Designing a small binder for PdtaR

The target is the putative transcriptional regulatory protein PdtaR from Fundidesulfovibrio, or possibly one domain of it.

Target sequence: MSARVMIVEDEVIAAMATEKMLRKLGYEVCGNVTSGEEALALSEALCPDIVIMDIRLDGQLDGIDTSLKIKELCEAEVVFVSAYCDDKTRSRAQAANPRAFVSKPLDIYQLKSILGDSPVACH

Starting binder sequence: SLEFRFENASDEELVFLLREYFRERGVELPDDLIRKIVREFRRRDNYSENLQYLETLIELLREEIEERRRRQ

Predicted complex (target, then binder):
Amino acid sequence: MSARVMIVEDEVIAAMATEKMLRKLGYEVCGNVTSGEEALALSEALCPDIVIMDIRLDGQLDGIDTSLKIKELCEAEVVFVSAYCDDKTRSRAQAANPRAFVSKPLDIYQLKSILGDSPVACH
Amino acid sequence: SLEFRFENASDEELVFLLREYFRERGVELPDDLIRKIVREFRRRDNYSENLQYLETLIELLREEIEERRRRQ
């Protein structure tokens, strides 16, 4: 069984590209949502193994706040993605103890480096 | 190039340019999706980042089509 990845991204192109990259690497995409509220609801129902989390989200919760709430619900690991952030935002993100913090745009080699091959494929 | 055209073209010109851009690379997307892409680019003013994701998406779609053909 491959690791289950949830994508939290409010830009349609980035979300589609990220999903295709993850599937090419052998991961199962169990969710592709656009808000922190959707991410929380889906995490409670499914408990993903990995969350690819845009720090900037539309709505009241940003990605960092959302990640902290998800970690109260399940053992998901979070990878933050950010186009630009100041030192305060970077410090907040690191304090949330993420698996990784990377710049947008993601590429498949970055994802492979951060996540590795599918857990099932990695033996 | 494509980024420059995004800044200076009408929405209709961009739909045409993107459709031709995809077709030249062996990818055909529904016009409704292409129009959504144009609207997203205009709304967020993050053209360079979105263009890089778009190029990545096109390449992955092209590779997926070729992989399916090789498996047949």

Nothing here is measured in an experiment: all structures and effects on binding are computational predictions.

What happens if we change the binder's glutamate 40 to aspartate and leucine 61 to glutamate? The modelled interaction gets much stronger. In the binder's second helix, Glu40 rests against the target's Val12, whereas the shorter Asp40 hydrogen bonds to the backbone of Val12 and Ile13, probably capping the start of their helix. In the binder's third helix, Leu61 only grazes the target's Lys20, while Glu61 forms a salt bridge with it. Either substitution could account for the gain. This mutant becomes the reference, the best design so far, on which new mutants are built and judged.

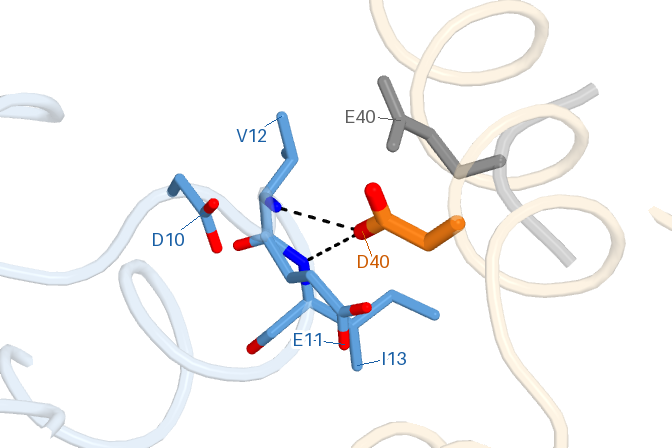
Glutamate 40 to aspartate beside the target's Asp10, Glu11, Val12 and Ile13, with the old side chain gray, the new one orange and target residues blue. In every panel, a dashed line is a polar contact in that particular model; a bond that most other predictions lack is treated as absent in the text.

What about isoleucine 37 to leucine with tyrosine 53 to proline? The pair is predicted to be very damaging. In the reference, Ile37 touches the target's Ile13, and third-helix Tyr53 lies against its Ile13, Ala14, Ala17, Lys104 and Pro105 while hydrogen bonding to the Leu106 backbone. The mutant cannot be placed reliably on the target. Proline, which removes the ring and disrupts helices, is the likelier culprit.

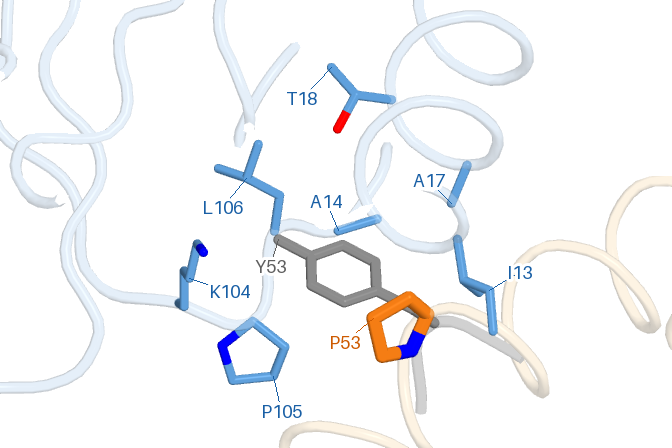
Tyrosine 53 to proline, with the target's Ile13, Ala14, Ala17 and Lys104 to Leu106.

Suppose we combine isoleucine 37 to methionine, glutamate 49 to lysine and threonine 56 to valine? The modelled interaction gets weaker. Met37 adds the target's Val12 to its Ile13 contact, Val56 stays on the target's Met21, and Lys49 adds the target's Ala83 to Lys104 and Pro105. A positive charge beside Lys104 may be unwelcome, but the contacts give no clear explanation.

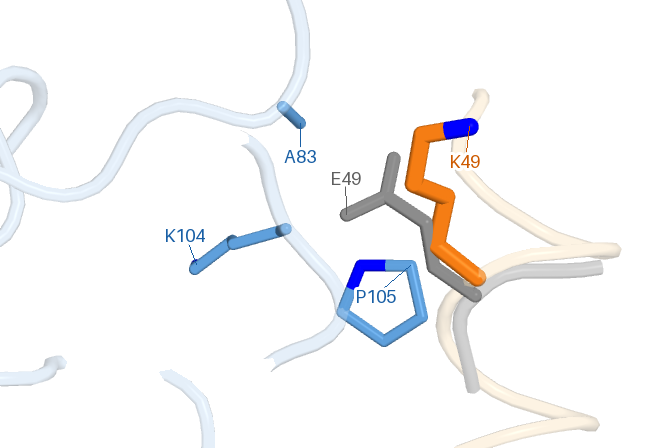
Glutamate 49 to lysine near the target's Ala83, Lys104 and Pro105.

How does a mutant with aspartate 40 to isoleucine, arginine 43 to aspartate and tyrosine 53 to asparagine fare? It is predicted to be severely harmful, and no dependable arrangement of the complex emerges. Isoleucine cannot make Asp40's side-chain hydrogen bonds, and asparagine is much smaller than Tyr53. Second-helix Arg43, which pairs with the target's Asp10 and Asp58, takes on their own charge. Any of these could contribute.

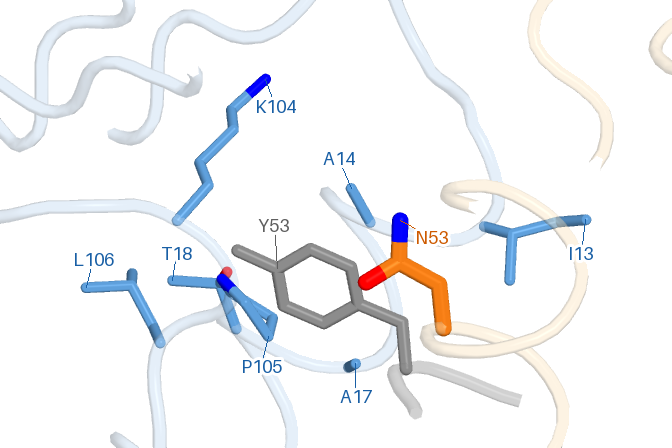
Tyrosine 53 to asparagine, with the target's Ile13, Ala14, Ala17 and Lys104 to Leu106.

And arginine 43 to isoleucine with tyrosine 53 to threonine? The modelled interaction is far weaker, and the binder's placement is again uncertain. Isoleucine has no charge to offer the target's aspartates, and threonine is probably too short to span the gap between the target's helix and its Pro105 loop as Tyr53 does.

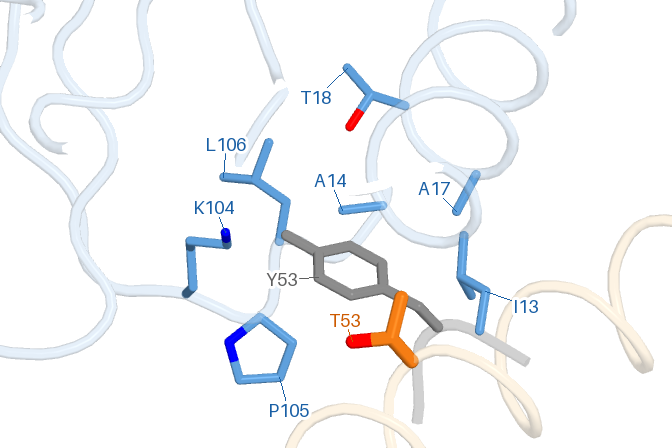
Tyrosine 53 to threonine, with the target's Ile13, Ala14, Ala17 and Lys104 to Leu106.

What follows from arginine 44 to tyrosine and asparagine 46 to lysine, in the loop between the binder's second and third helices? These substitutions are predicted to be highly damaging. Arg44 forms salt bridges with the target's Asp10, Glu11 and Asp58, while Tyr44 finds no lasting contact. Lys46 turns Asn46's hydrogen bond with Glu11 into a salt bridge, but sits near the target's positive Lys104. The binder's Arg43 also loses its hydrogen bond to the target's Asp10 backbone. We cannot tell which change matters most.

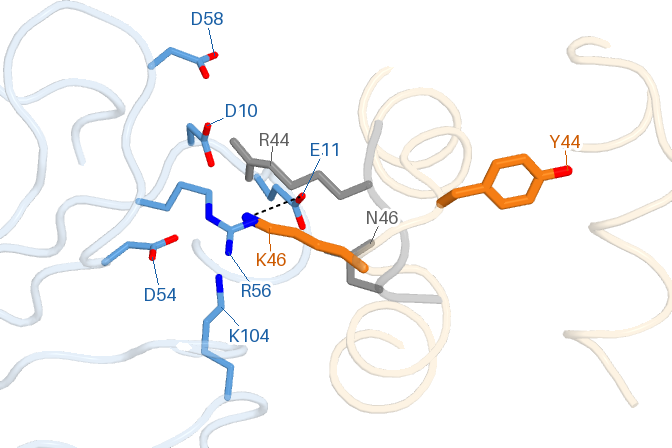
Arginine 44 to tyrosine and asparagine 46 to lysine, with the target's Asp10, Glu11, Arg56, Asp58 and Lys104.

What do tyrosine 47 to proline, asparagine 50 to threonine and leucine 57 to tyrosine do to the third helix? Together they are predicted to be advantageous. Position 47 has no stable target contact either way, and Thr50 touches the target's Ile13 less than Asn50 does. Tyr57 keeps leucine's contacts with the target's Met16 and Lys20 and extends to Ile13 and Ala17. Fuller coverage of this largely nonpolar surface plausibly helps, though it is not tested alone. All three substitutions enter the reference.

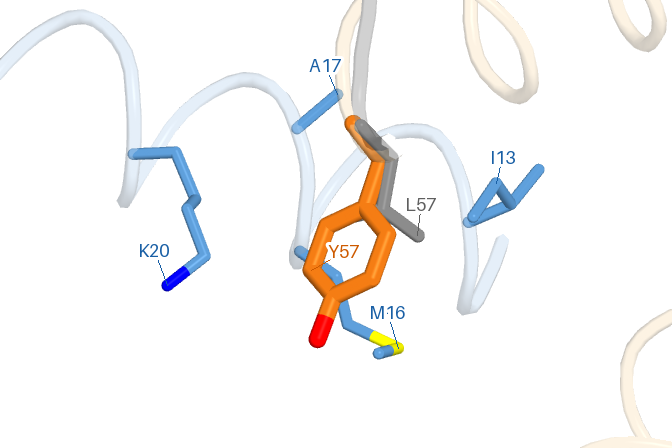
Leucine 57 to tyrosine against the target's Ile13, Met16, Ala17 and Lys20.

Now what of tyrosine 57 to methionine, leucine 60 to phenylalanine and glutamate 63 to tyrosine? The modelled interaction weakens sharply. Met57 touches the same residues as Tyr57, and Phe60 adds the target's Ile108 to Lys20, Met21 and Lys24. Tyr63, however, gives up the salt bridge to Lys24 and hardly reaches it. That loss may matter, as may replacing the flat ring at 57 with a flexible chain.

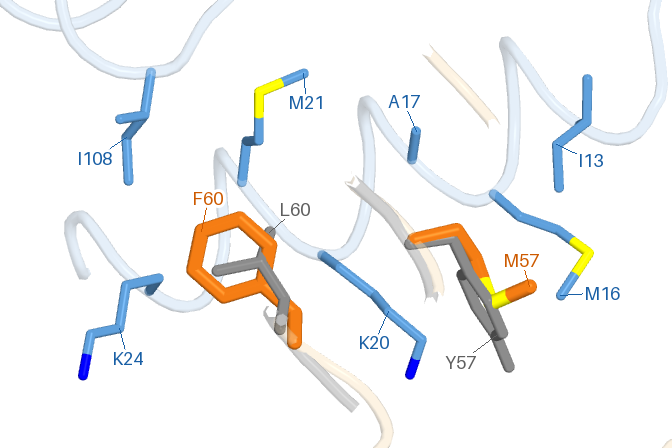
Tyrosine 57 to methionine and leucine 60 to phenylalanine, with the target's Met16, Lys20, Met21, Lys24 and Ile108.

Where do arginine 43 to glutamine and tyrosine 57 to tryptophan lead? They are predicted to be tolerated, with no clear gain, so the reference stays. Trp57 covers the same target residues as tyrosine. Gln43 loses the salt bridges to the target's Asp10 and Asp58, suggesting that they are dispensable, unless tryptophan compensates.

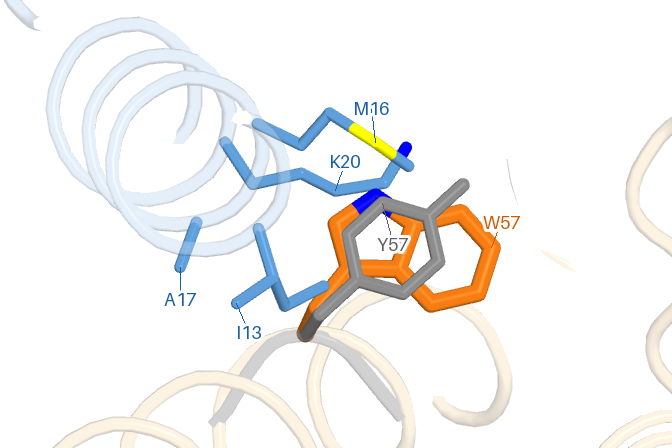
Tyrosine 57 to tryptophan against the target's Ile13, Met16, Ala17 and Lys20.

How about asparagine 46 to tyrosine, leucine 54 to phenylalanine and glutamate 63 to aspartate? This set is predicted to be harmless, but is no improvement and is not kept. Position 46 has no persistent target contact before or after, Phe54 meets the target's Ile13 as leucine does, and Asp63 preserves the salt bridge to its Lys24. Charge may matter more than length at 63.

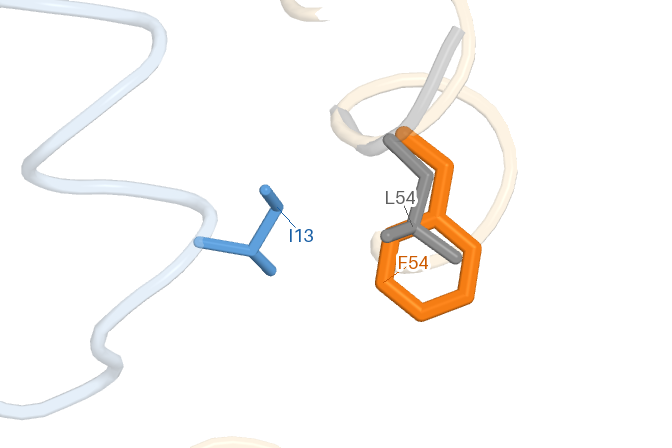
Leucine 54 to phenylalanine beside the target's Ile13.

What if we make aspartate 40 to phenylalanine, glutamine 52 to valine and glutamate 64 to tyrosine? The combination is predicted to be very harmful, leaving no trustworthy bound structure. Phenylalanine cannot reproduce Asp40's hydrogen bond to the target's Val12 backbone, and tyrosine lacks the charge that pairs third-helix Glu64 with the target's Lys20. Valine also replaces a contact partner of the target's Pro105 with a poorer helix former.

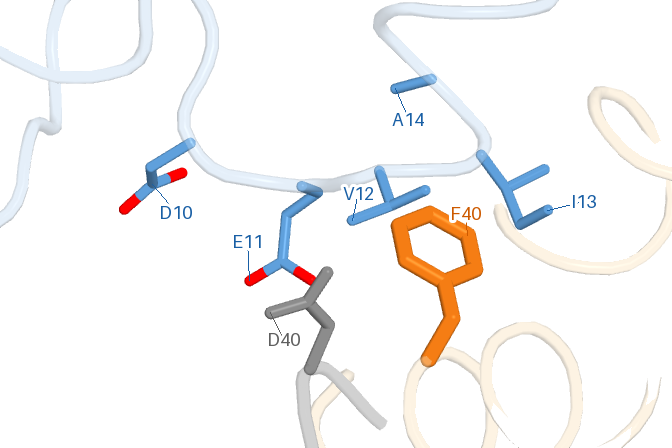
Aspartate 40 to phenylalanine near the target's Asp10 to Ala14.

What is the effect of tyrosine 53 to phenylalanine with glutamate 64 to leucine? The modelled interaction becomes much weaker. Phe53 retains most of the nonpolar contacts, but loses the target's Lys104 and, lacking a hydroxyl, the hydrogen bond to its Leu106 backbone. Leu64 merely brushes the target's Lys20, with no salt bridge. The hydroxyl may be important, but the lost charge could share the blame.

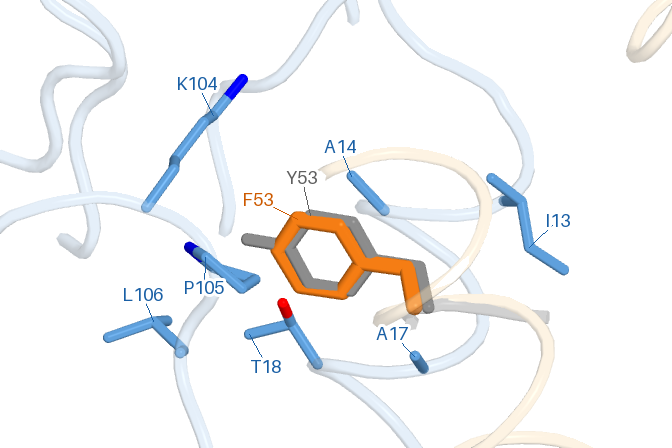
Tyrosine 53 to phenylalanine, with the target's Ile13, Ala14, Ala17 and Lys104 to Leu106.

And asparagine 46 to isoleucine with tyrosine 53 to arginine? This mutant is predicted to be strongly damaging. Position 46 stays without a regular target partner. Arg53 keeps the target's Ile13 and Ala14 and gains a salt bridge to Glu11, but abandons Ala17, Lys104, Pro105 and the Leu106 hydrogen bond. A new ion pair apparently cannot replace tyrosine's fit.

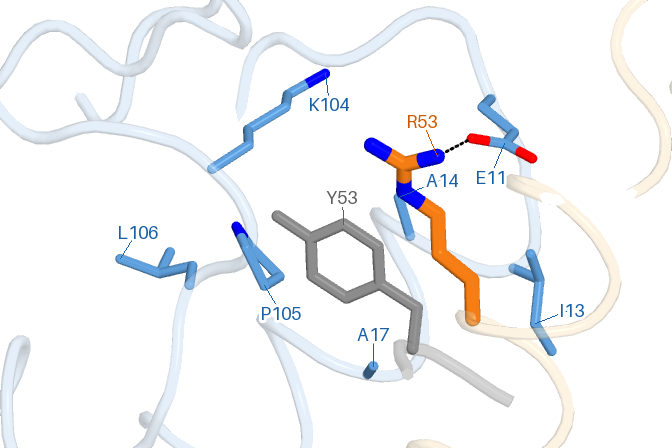
Tyrosine 53 to arginine, with the target's Glu11, Ile13, Ala14, Ala17 and Lys104 to Leu106.

What comes of lysine 36 to phenylalanine and arginine 43 to leucine, both in the second helix? The pair is predicted to be harmful. Phe36 touches the target's Val12 as lysine does, while Leu43 loses hold of its Asp10 and Asp58. Since the Gln43 mutant loses those salt bridges without evident cost, the trouble may instead be greasy side chains at exposed sites.

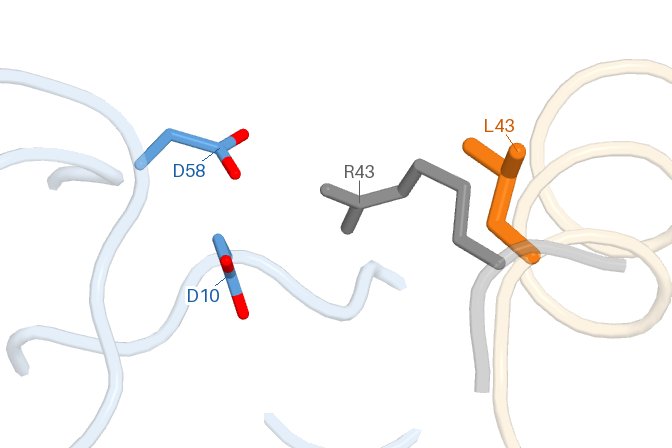
Arginine 43 to leucine near the target's Asp10 and Asp58.

Suppose we try arginine 5 to aspartate and arginine 44 to alanine? The modelled interaction gets stronger. Position 5, in a loop, has no sustained target contact either way. Ala44 gives up a salt bridge to the target's Asp10 and scarcely touches Glu11, but removes a positive charge near its Arg56. Meanwhile, the binder's Asp40 settles against the target's Val12 and Ile13 and regains its hydrogen bond to the Ile13 backbone. Given the poor Tyr44 mutant, small size may count here, though Asp5 could also contribute. Both substitutions join the reference.

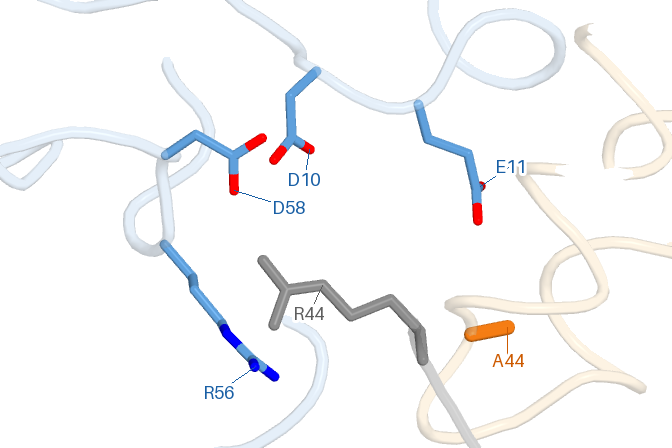
Arginine 44 to alanine near the target's Asp10, Glu11, Arg56 and Asp58.

What about aspartate 40 to asparagine with glutamate 64 to methionine? The modelled interaction weakens. Asn40 keeps the hydrogen bonds to the target's Val12 and Ile13 backbone but fits less snugly against those residues, and a neutral amide may cap a helix less well. Met64 loses the salt bridge to the target's Lys20, and the binder's Glu61 also loses close contact with that lysine. Either missing charge could be responsible.

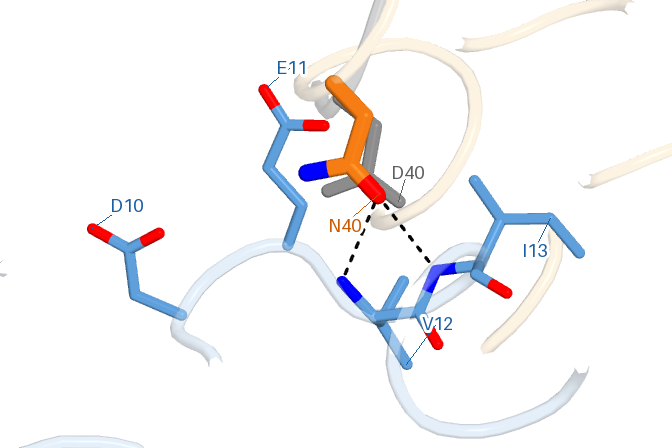
Aspartate 40 to asparagine beside the target's Asp10, Glu11, Val12 and Ile13.

How do glutamate 49 to isoleucine and glutamine 52 to alanine compare? They are predicted to be tolerated, leaving the interaction about the same, and are not adopted. Ile49 keeps the target's Lys104 and Pro105, adds Ala83 and removes a like charge near Glu11, while Ala52 still reaches Pro105. Neither position appears to need a polar side chain.

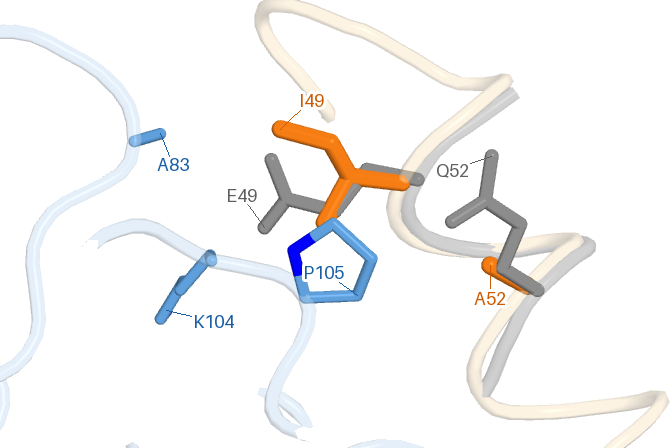
Glutamate 49 to isoleucine and glutamine 52 to alanine, with the target's Ala83, Lys104 and Pro105.

The best design overall is therefore the reference carrying Asp5, Asp40, Ala44, Pro47, Thr50, Tyr57 and Glu61. Its interface is modelled with confidence, and its predicted interaction is much stronger than that of the starting binder.

Final binder sequence: SLEFDFENASDEELVFLLREYFRERGVELPDDLIRKIVRDFRRADNPSETLQYLETYIELEREEIEERRRRQ

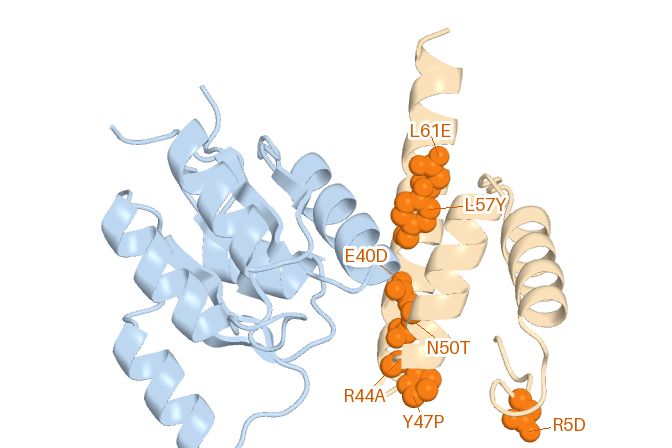
The final complex, with the target pale blue, the binder pale orange and side chains that differ from the start as orange spheres.

So what does this target want from a binder? Since substitutions always come in groups, the lessons for single positions are inferences. The predictions favor tyrosine at binder position 53, bridging the target's helix and Pro105 loop and hydrogen bonding to the Leu106 backbone; every mutant replacing it fares far worse. They favor aspartate at 40 for the target's Val12 and Ile13 backbone, and a large aromatic at 57 over its Ile13, Met16 and Ala17, flanked by nonpolar binder residues such as Ile37 and Leu60. Acidic side chains at 61, 63 and 64 suit the target's Lys20 and Lys24, and a small one seems to suit 44, while 49, 52 and 54 allow some variety. The predictions argue against proline in the middle of the third helix, greasy replacements at 40 or 43, lysine near the target's Lys104, and neutral residues in place of the acids at 63 and 64.